Target, a GTP-eEF1A C-terminal domain-containing protein from a Burkholderiaceae bacterium: MNKDSHLKASSELNVNIAWLDREAFNPKKKYILRQGTTETFAKLTVDSKIDLETLEDYKSSEMRMNEIGYATLKMAKPILNDDYTYINKLGALVLIDPITHQTSAALMIKG

Starting nanobody, numbered sequentially rather than by an antibody scheme: QVQLVESGGGLVQPGRSLRLSCAASGYSGGFPLMAWYRQAPGKQRELVASITIGDSTYYADSVKGRFTISRDNGKNTVYLQMNSLKPEDTAVYYCNVFKSRYWGQGTQVTVSS

Structure prediction before any mutation:
Amino acid sequence: MNKDSHLKASSELNVNIAWLDREAFNPKKKYILRQGTTETFAKLTVDSKIDLETLEDYKSSEMRMNEIGYATLKMAKPILNDDYTYINKLGALVLIDPITHQTSAALMIKG
Amino acid sequence: QVQLVESGGGLVQPGRSLRLSCAASGYSGGFPLMAWYRQAPGKQRELVASITIGDSTYYADSVKGRFTISRDNGKNTVYLQMNSLKPEDTAVYYCNVFKSRYWGQGTQVTVSS
């Protein structure tokens, strides 16, 4: 039973992403978004990847170890205010695997 | 906003080495991708090397085996060790973070006998 208190909780961030986990991105997982000591569940959608030889974008919904791209996060609750400068000052944004607790990705909010 | 400051360029003889540094500021997290580009007079800026936060690297064919890119994530700094320099390496070298539209002044590298 979810409540109307989280109608805006699908707050959305556009991010640059680097995948660090040996396990590939699983679109059915709700990863844990962490910044400093703040955590929230987040649903990740991969929008595109970057060819590391050309630095050109290409369409893909997959993300594997050492790949870089662009993604969208939809969060269960806001972990940050709307000030992107303040968010970036709170520390690195990372995704954590909810089962293994390994760091799955490093993120940078697109400015 | 992101600010980029390149340093370490100079005039050197062919076969010598230089080490470039780029300090990136205006963002406290780690950059997923940092890269070096270069631009010779009358030419377009070209990618030289890149490195991910996971330490995966890429090098242009013209510099493979001679240049090494590295990073210090604690300082948001990227380095380019340039060995066995050739006259064709003469250019202004620029760093960039994740294909940002913001560029620094660059650092001039001139390789001449």
């Amino acid at each position: 039973m979810n409540k109307d208190s989280h109608l805006k909780a699908s707050s959305e961030l556009n991010v640059n992403i680097a995948w660090l986990d040996r396990e590939a991105f699983n679109p059915k997982k709700k990863y844990i978004l962490r910044q400093g000591t703040t955590e929230t569940f987040a649903k990740l959608t991969v929008d595109s990847k970057i060819d590391l030889e050309t630095l050109e974008d290409y369409k893909s919904s997959e993300m594997r170890m050492n790949e870089i791209g662009y993604a969208t996060l939809k969060m269960a609750k806001p972990i940050l205010n709307d000030d992107y400068t303040y968010i970036n000052k709170l520390g690195a944004l990372v995704l954590i695997d909810p089962i293994t607790h390994q760091t799955s990705a490093a993120l940078m909010i697109k400015g | 906003q992101v600010q980029l400051v390149e340093s370490g360029g100079g005039l050197v003889q062919p076969g010598r080495s230089l080490r470039l540094s780029c300090a990136a500021s205006g963002y406290s997290g780690g950059f997923p991708l940092m890269a070096w580009y270069r631009q010779a007079p009358g030419k377009q800026r070209e990618l030289v090397a890149s490195i991910t936060i996971g330490d995966s690297t890429y090098y242009a064919d013209s510099v493979k085996g001679r240049f090494t890119i590295s990073r210090d994530n604690g300082k948001n700094t990227v380095y380019l060790q340039m060995n066995s320099l050739k006259p064709e390496d003469t250019a202004v070298y620029y760093c960039n973070v994740f294909k940002s539209r913001y560029w620094g002044q660059g650092t001039q590298v001139t390789v001449s006998s």

The site is mostly strands and loops. The nanobody's CDR1 lies along target A106 to M108, CDR2 meets target L52, E53, N66 and I68, and CDR3 reaches from target N16 and Y70 to L55 and D57. All structures and binding effects here are a model's predictions, not measurements. Each step is compared with the best design so far, the working design, and substitutions always refer to the nanobody.

The first step is S56A in CDR2, which is predicted to perform on par with the working design. Serine hydrogen-bonds to target N66, while alanine keeps only the close contact. That bond seems to contribute little, and S56 stays.

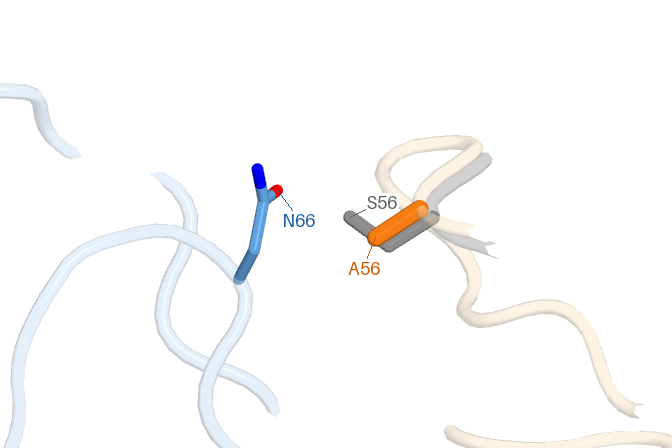
S56A beside target N66, with the old side chain in gray, the new one in orange and target residues in blue. In every panel, a dashed line is a polar contact in that particular model; the text counts only contacts that most of the models share.

Next come T52N in CDR2 and F98G in CDR3, which, per the model, probably impair recognition severely. Binder T52 rests against target L52 and I68, and F98 covers target N16, I50, I68, G69 and Y70. The variant cannot be placed reliably. Removing a ring from such a broad patch is a plausible cause, but the polar asparagine could share the blame.

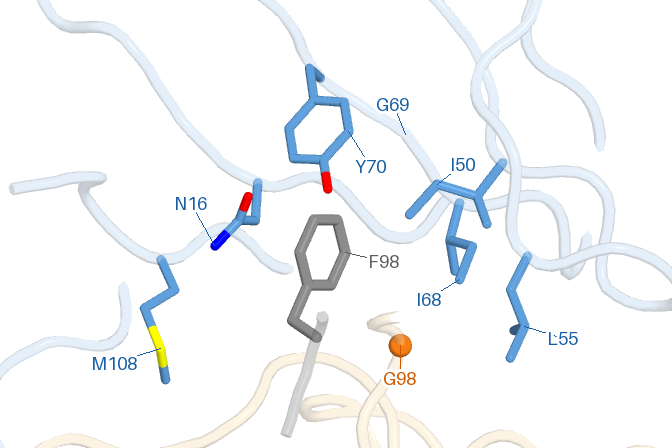
F98G among target N16, I50, I68, G69 and Y70.

F31Y in CDR1 is a probable wash for binding. Either ring leans on target M108, and the added hydroxyl finds no partner on the target. The working design is unchanged.

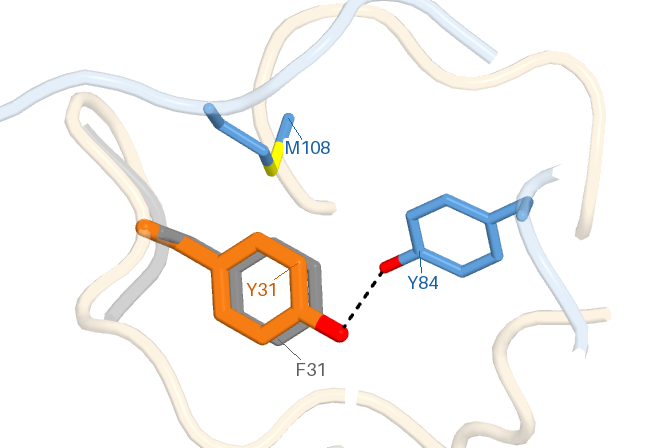
F31Y with target Y84 and M108.

Once Y58K is in CDR2, predicted affinity is lower. The tyrosine lies against target L52 and E53, whereas the lysine variant has no trustworthy placement. A positive charge near E53 looks attractive on paper, but a flexible lysine presumably cannot replace the ring's flat surface.

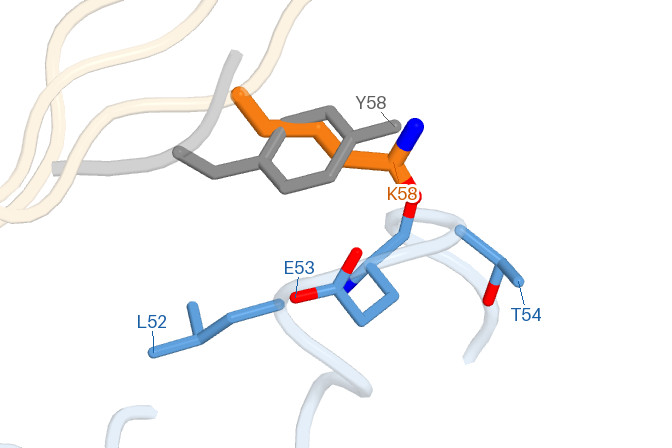
Y58K near target L52, E53 and T54.

The next step examines Y27L in CDR1, and modelled binding is diminished by it. Tyrosine hydrogen-bonds to the backbone of target L107 and presses against M108. Leucine does neither and only grazes target N88, suggesting that it lacks the shape and reach needed here.

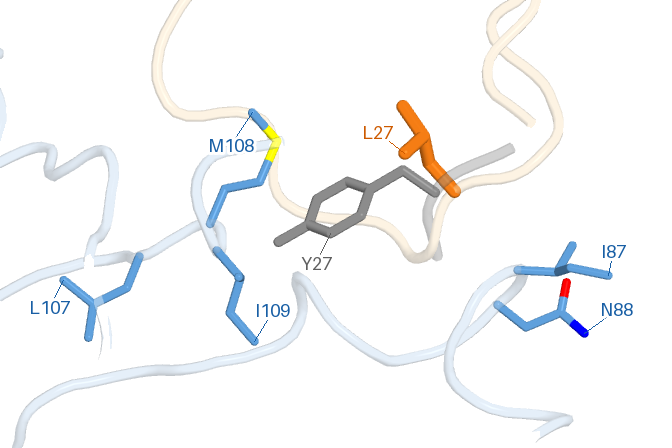
Y27L with target N88, L107 and M108.

For G30A and P32L together, both in CDR1, the model expects binding to rise. Proline touches target N16 and M108, and leucine extends that contact to I17, A18 and A106. Position 30 merely trades a faint contact with target L107 for one with M108, and binder Y27 loses its hydrogen bond to L107. Leucine filling a largely nonpolar patch is the likeliest explanation, though the substitutions are not separated. Both enter the working design.

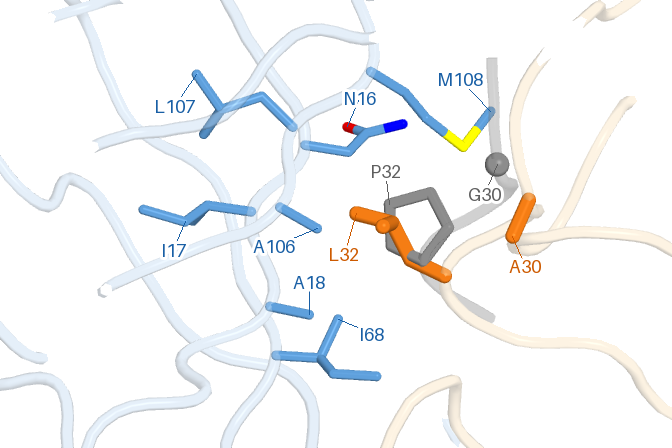
P32L and G30A with target N16, I17, A18, A106, L107 and M108.

F31Y, tried on this new background, is predicted to perform better than the working design and is kept. Both rings now just brush target M108, so the contacts do not explain the gain. A substitution that was neutral earlier can be worth retesting once its neighbors change.

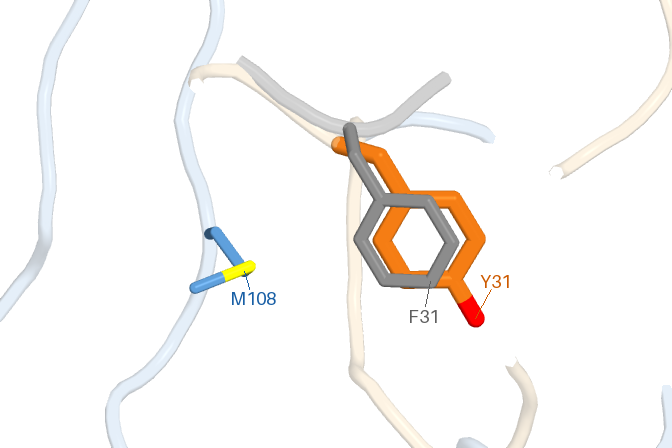
F31Y beside target M108.

Per the model, the CDR3 pair K99F and Y102L probably impairs recognition. Lysine touches target L55, hydrogen-bonds to its backbone and forms a salt bridge with target D57. Phenylalanine gives all that up, and the pose shifts so that it takes over the contacts binder F98 had with target N16, I68 and Y70. Neither residue at 102 has a consistent target contact, so suspicion falls on position 99.

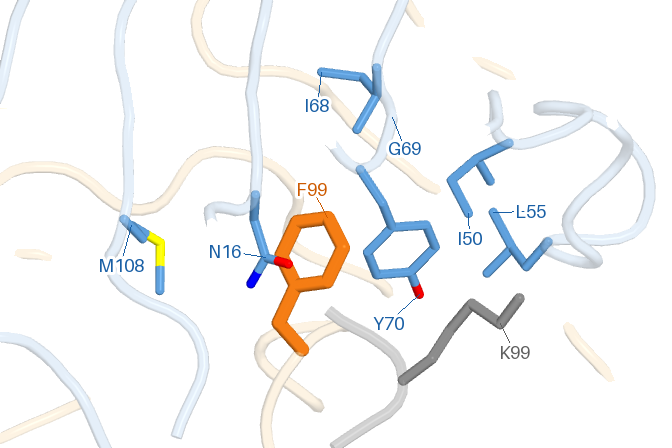
K99F with target N16, L55, I68 and Y70.

K99I on its own is a probable impairment of binding. Isoleucine only skims target Y70, and the interactions with L55 and D57 disappear. This points to a need for lysine's long chain and charged tip.

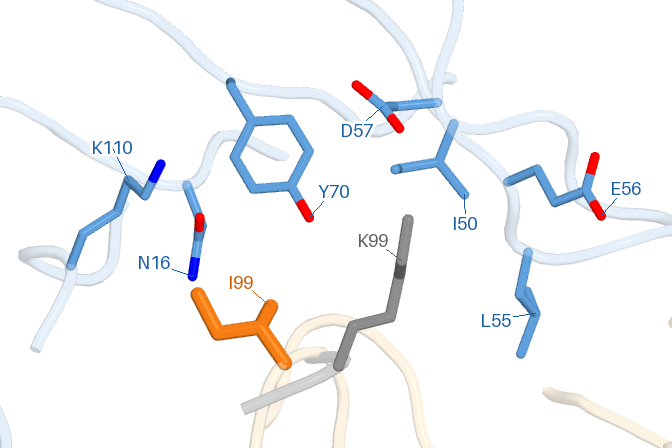
K99I with target L55, D57 and Y70.

With L32M in CDR1 and Y102F in CDR3, affinity is expected to be lower. Methionine keeps target A18 and A106 to M108 but lets go of N16 and I17. Position 102 still has no regular contact, and a new hydrogen bond from binder S50 to the backbone of target L52 does not rescue the variant. Branched leucine may fit this patch better, although Y102F could also contribute.

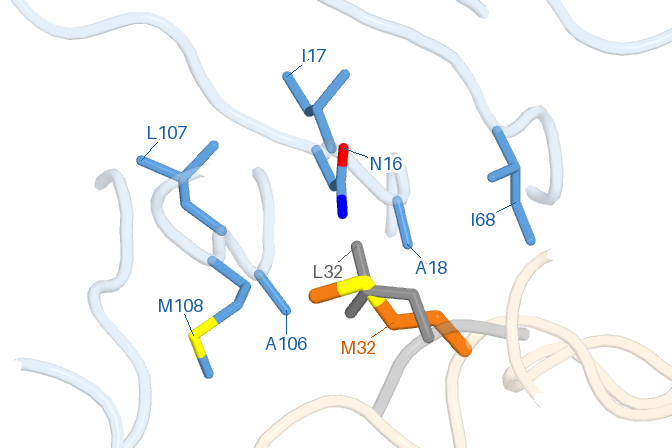
L32M with target N16, I17, A18 and A106 to M108.

Here the substitution is S50T in CDR2, and predicted binding is essentially unaffected. Serine and threonine both sit at the fringe of target L52 and L55. Binder framework residue L47 gains contact with target T54, to no evident benefit, so serine stays.

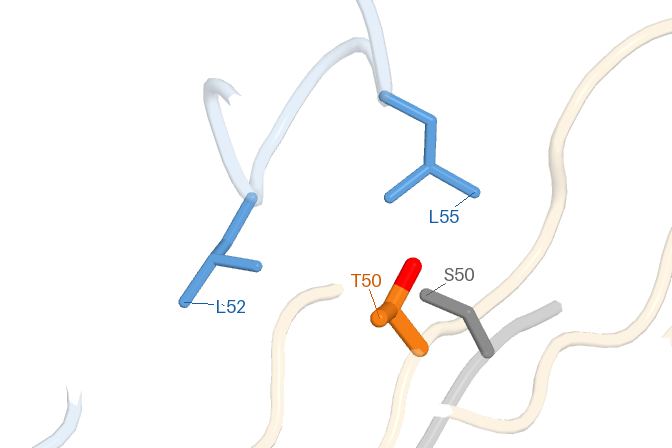
S50T near target L52 and L55.

For K99V, the model expects binding to fall. Valine retains contact with target L55 but offers neither the hydrogen bond nor the salt bridge to D57. Every replacement so far loses those polar links, so nonpolar contact alone appears insufficient.

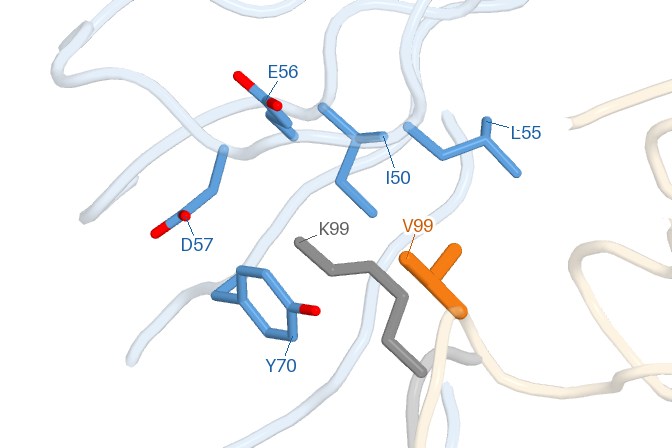
K99V with target L55 and D57.

The G29Y variant, changed in CDR1, is predicted to match the working design. Glycine lightly touches target L93, L107 and M108, while tyrosine sits firmly against A92 and A106 to M108. Binder S28 also gains target A92, but binder L32 loses target I17, A18 and L107. The gains and losses may cancel, and glycine remains.

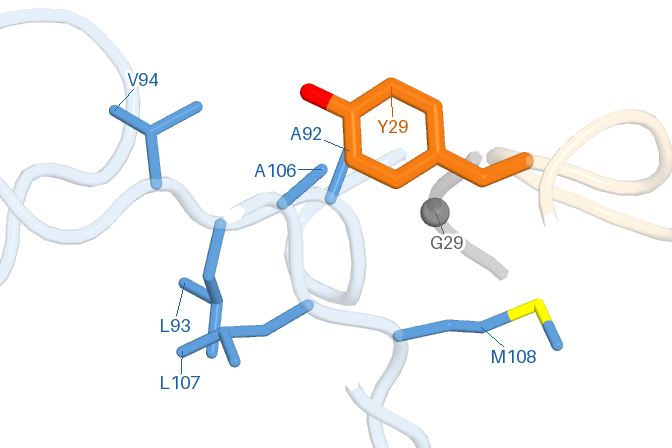
G29Y with target A92, L93 and A106 to M108, the old binder overlaid on the new pose.

G54S in CDR2 probably enhances recognition, according to the model, and joins the working design. Glycine makes no lasting target contact, whereas serine hydrogen-bonds to target N66. A small hydroxyl seems well placed to meet that amide, although the bond from binder S56 to the same residue appeared dispensable.

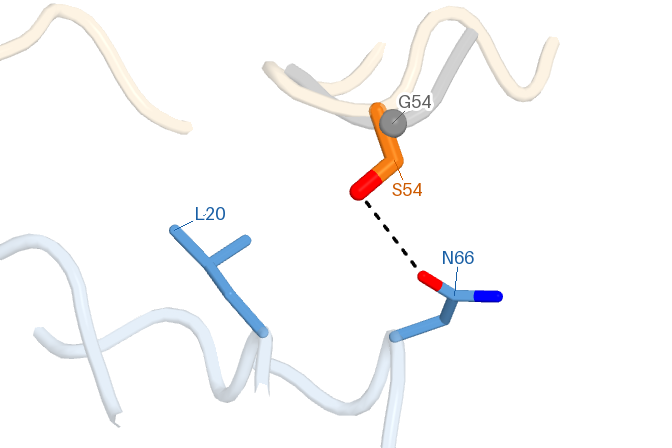
G54S with target L20 and N66.

S28G in CDR1 comes out as a probable wash. Serine nestles against target N88 and I109, hydrogen-bonding to the backbone of N88 and pairing main chain to main chain with I109. Glycine loses the packing but bonds to both through its own backbone, which may be what matters. S28 is retained.

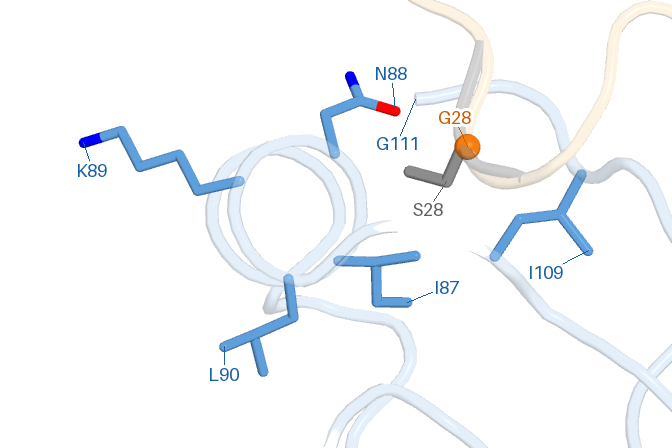
S28G with target N88 and I109.

Once L33I is in CDR1, predicted affinity is much lower. Leucine contacts target L55, and isoleucine adds I50 and I68. However, the backbone hydrogen bonds from binder S28 to target I109 and from binder A30 to target L107 vanish, as does binder L32's contact with L107. Branching next to the main chain may pull CDR1 out of register, costing more than the extra packing returns.

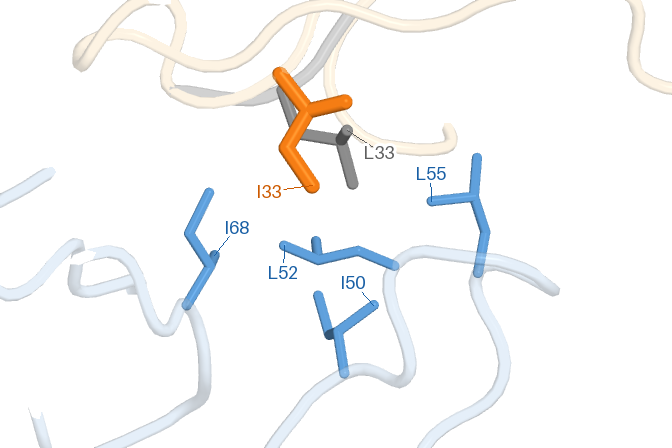
L33I with target I50, L52, L55 and I68.

The best design overall carries G30A, F31Y, P32L and G54S. It is predicted to bind far better than the start, with a confidently modelled interface.

Final sequence: QVQLVESGGGLVQPGRSLRLSCAASGYSGAYLLMAWYRQAPGKQRELVASITISDSTYYADSVKGRFTISRDNGKNTVYLQMNSLKPEDTAVYYCNVFKSRYWGQGTQVTVSS

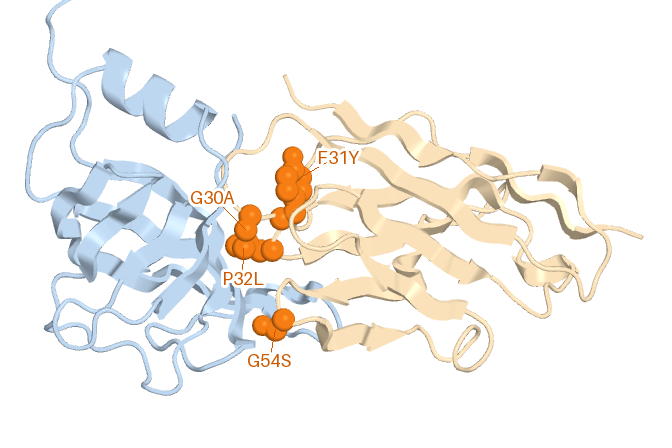
The final complex, with the target in pale blue, the binder in pale orange and side chains that differ from the start as orange spheres.

For this target, the predictions favor a CDR1 whose backbone at G26, S28 and A30 pairs with target G111, I109 and L107. They favor an aromatic at binder 27 against target M108, leucine at 32 across target N16 to A18 and A106 to M108, and leucine at 33 against target L55. Tyrosine at 31 is preferred alongside A30 and L32, for unclear reasons.

In CDR2, the model prefers a small hydrogen-bonding side chain at 54 for target N66 and a ring at 58 against target E53. In CDR3, it favors lysine at 99 for target L55 and D57. Binder F98 over the patch around target I68 and Y70 looks worth keeping, as does T52, though they were only changed together. Positions 28, 29, 50 and 56 tolerate the substitutions tried. The predictions argue against hydrophobic replacements at 99, against giving up the rings at 27 or 58, and against extra packing that costs CDR1 its backbone pairing.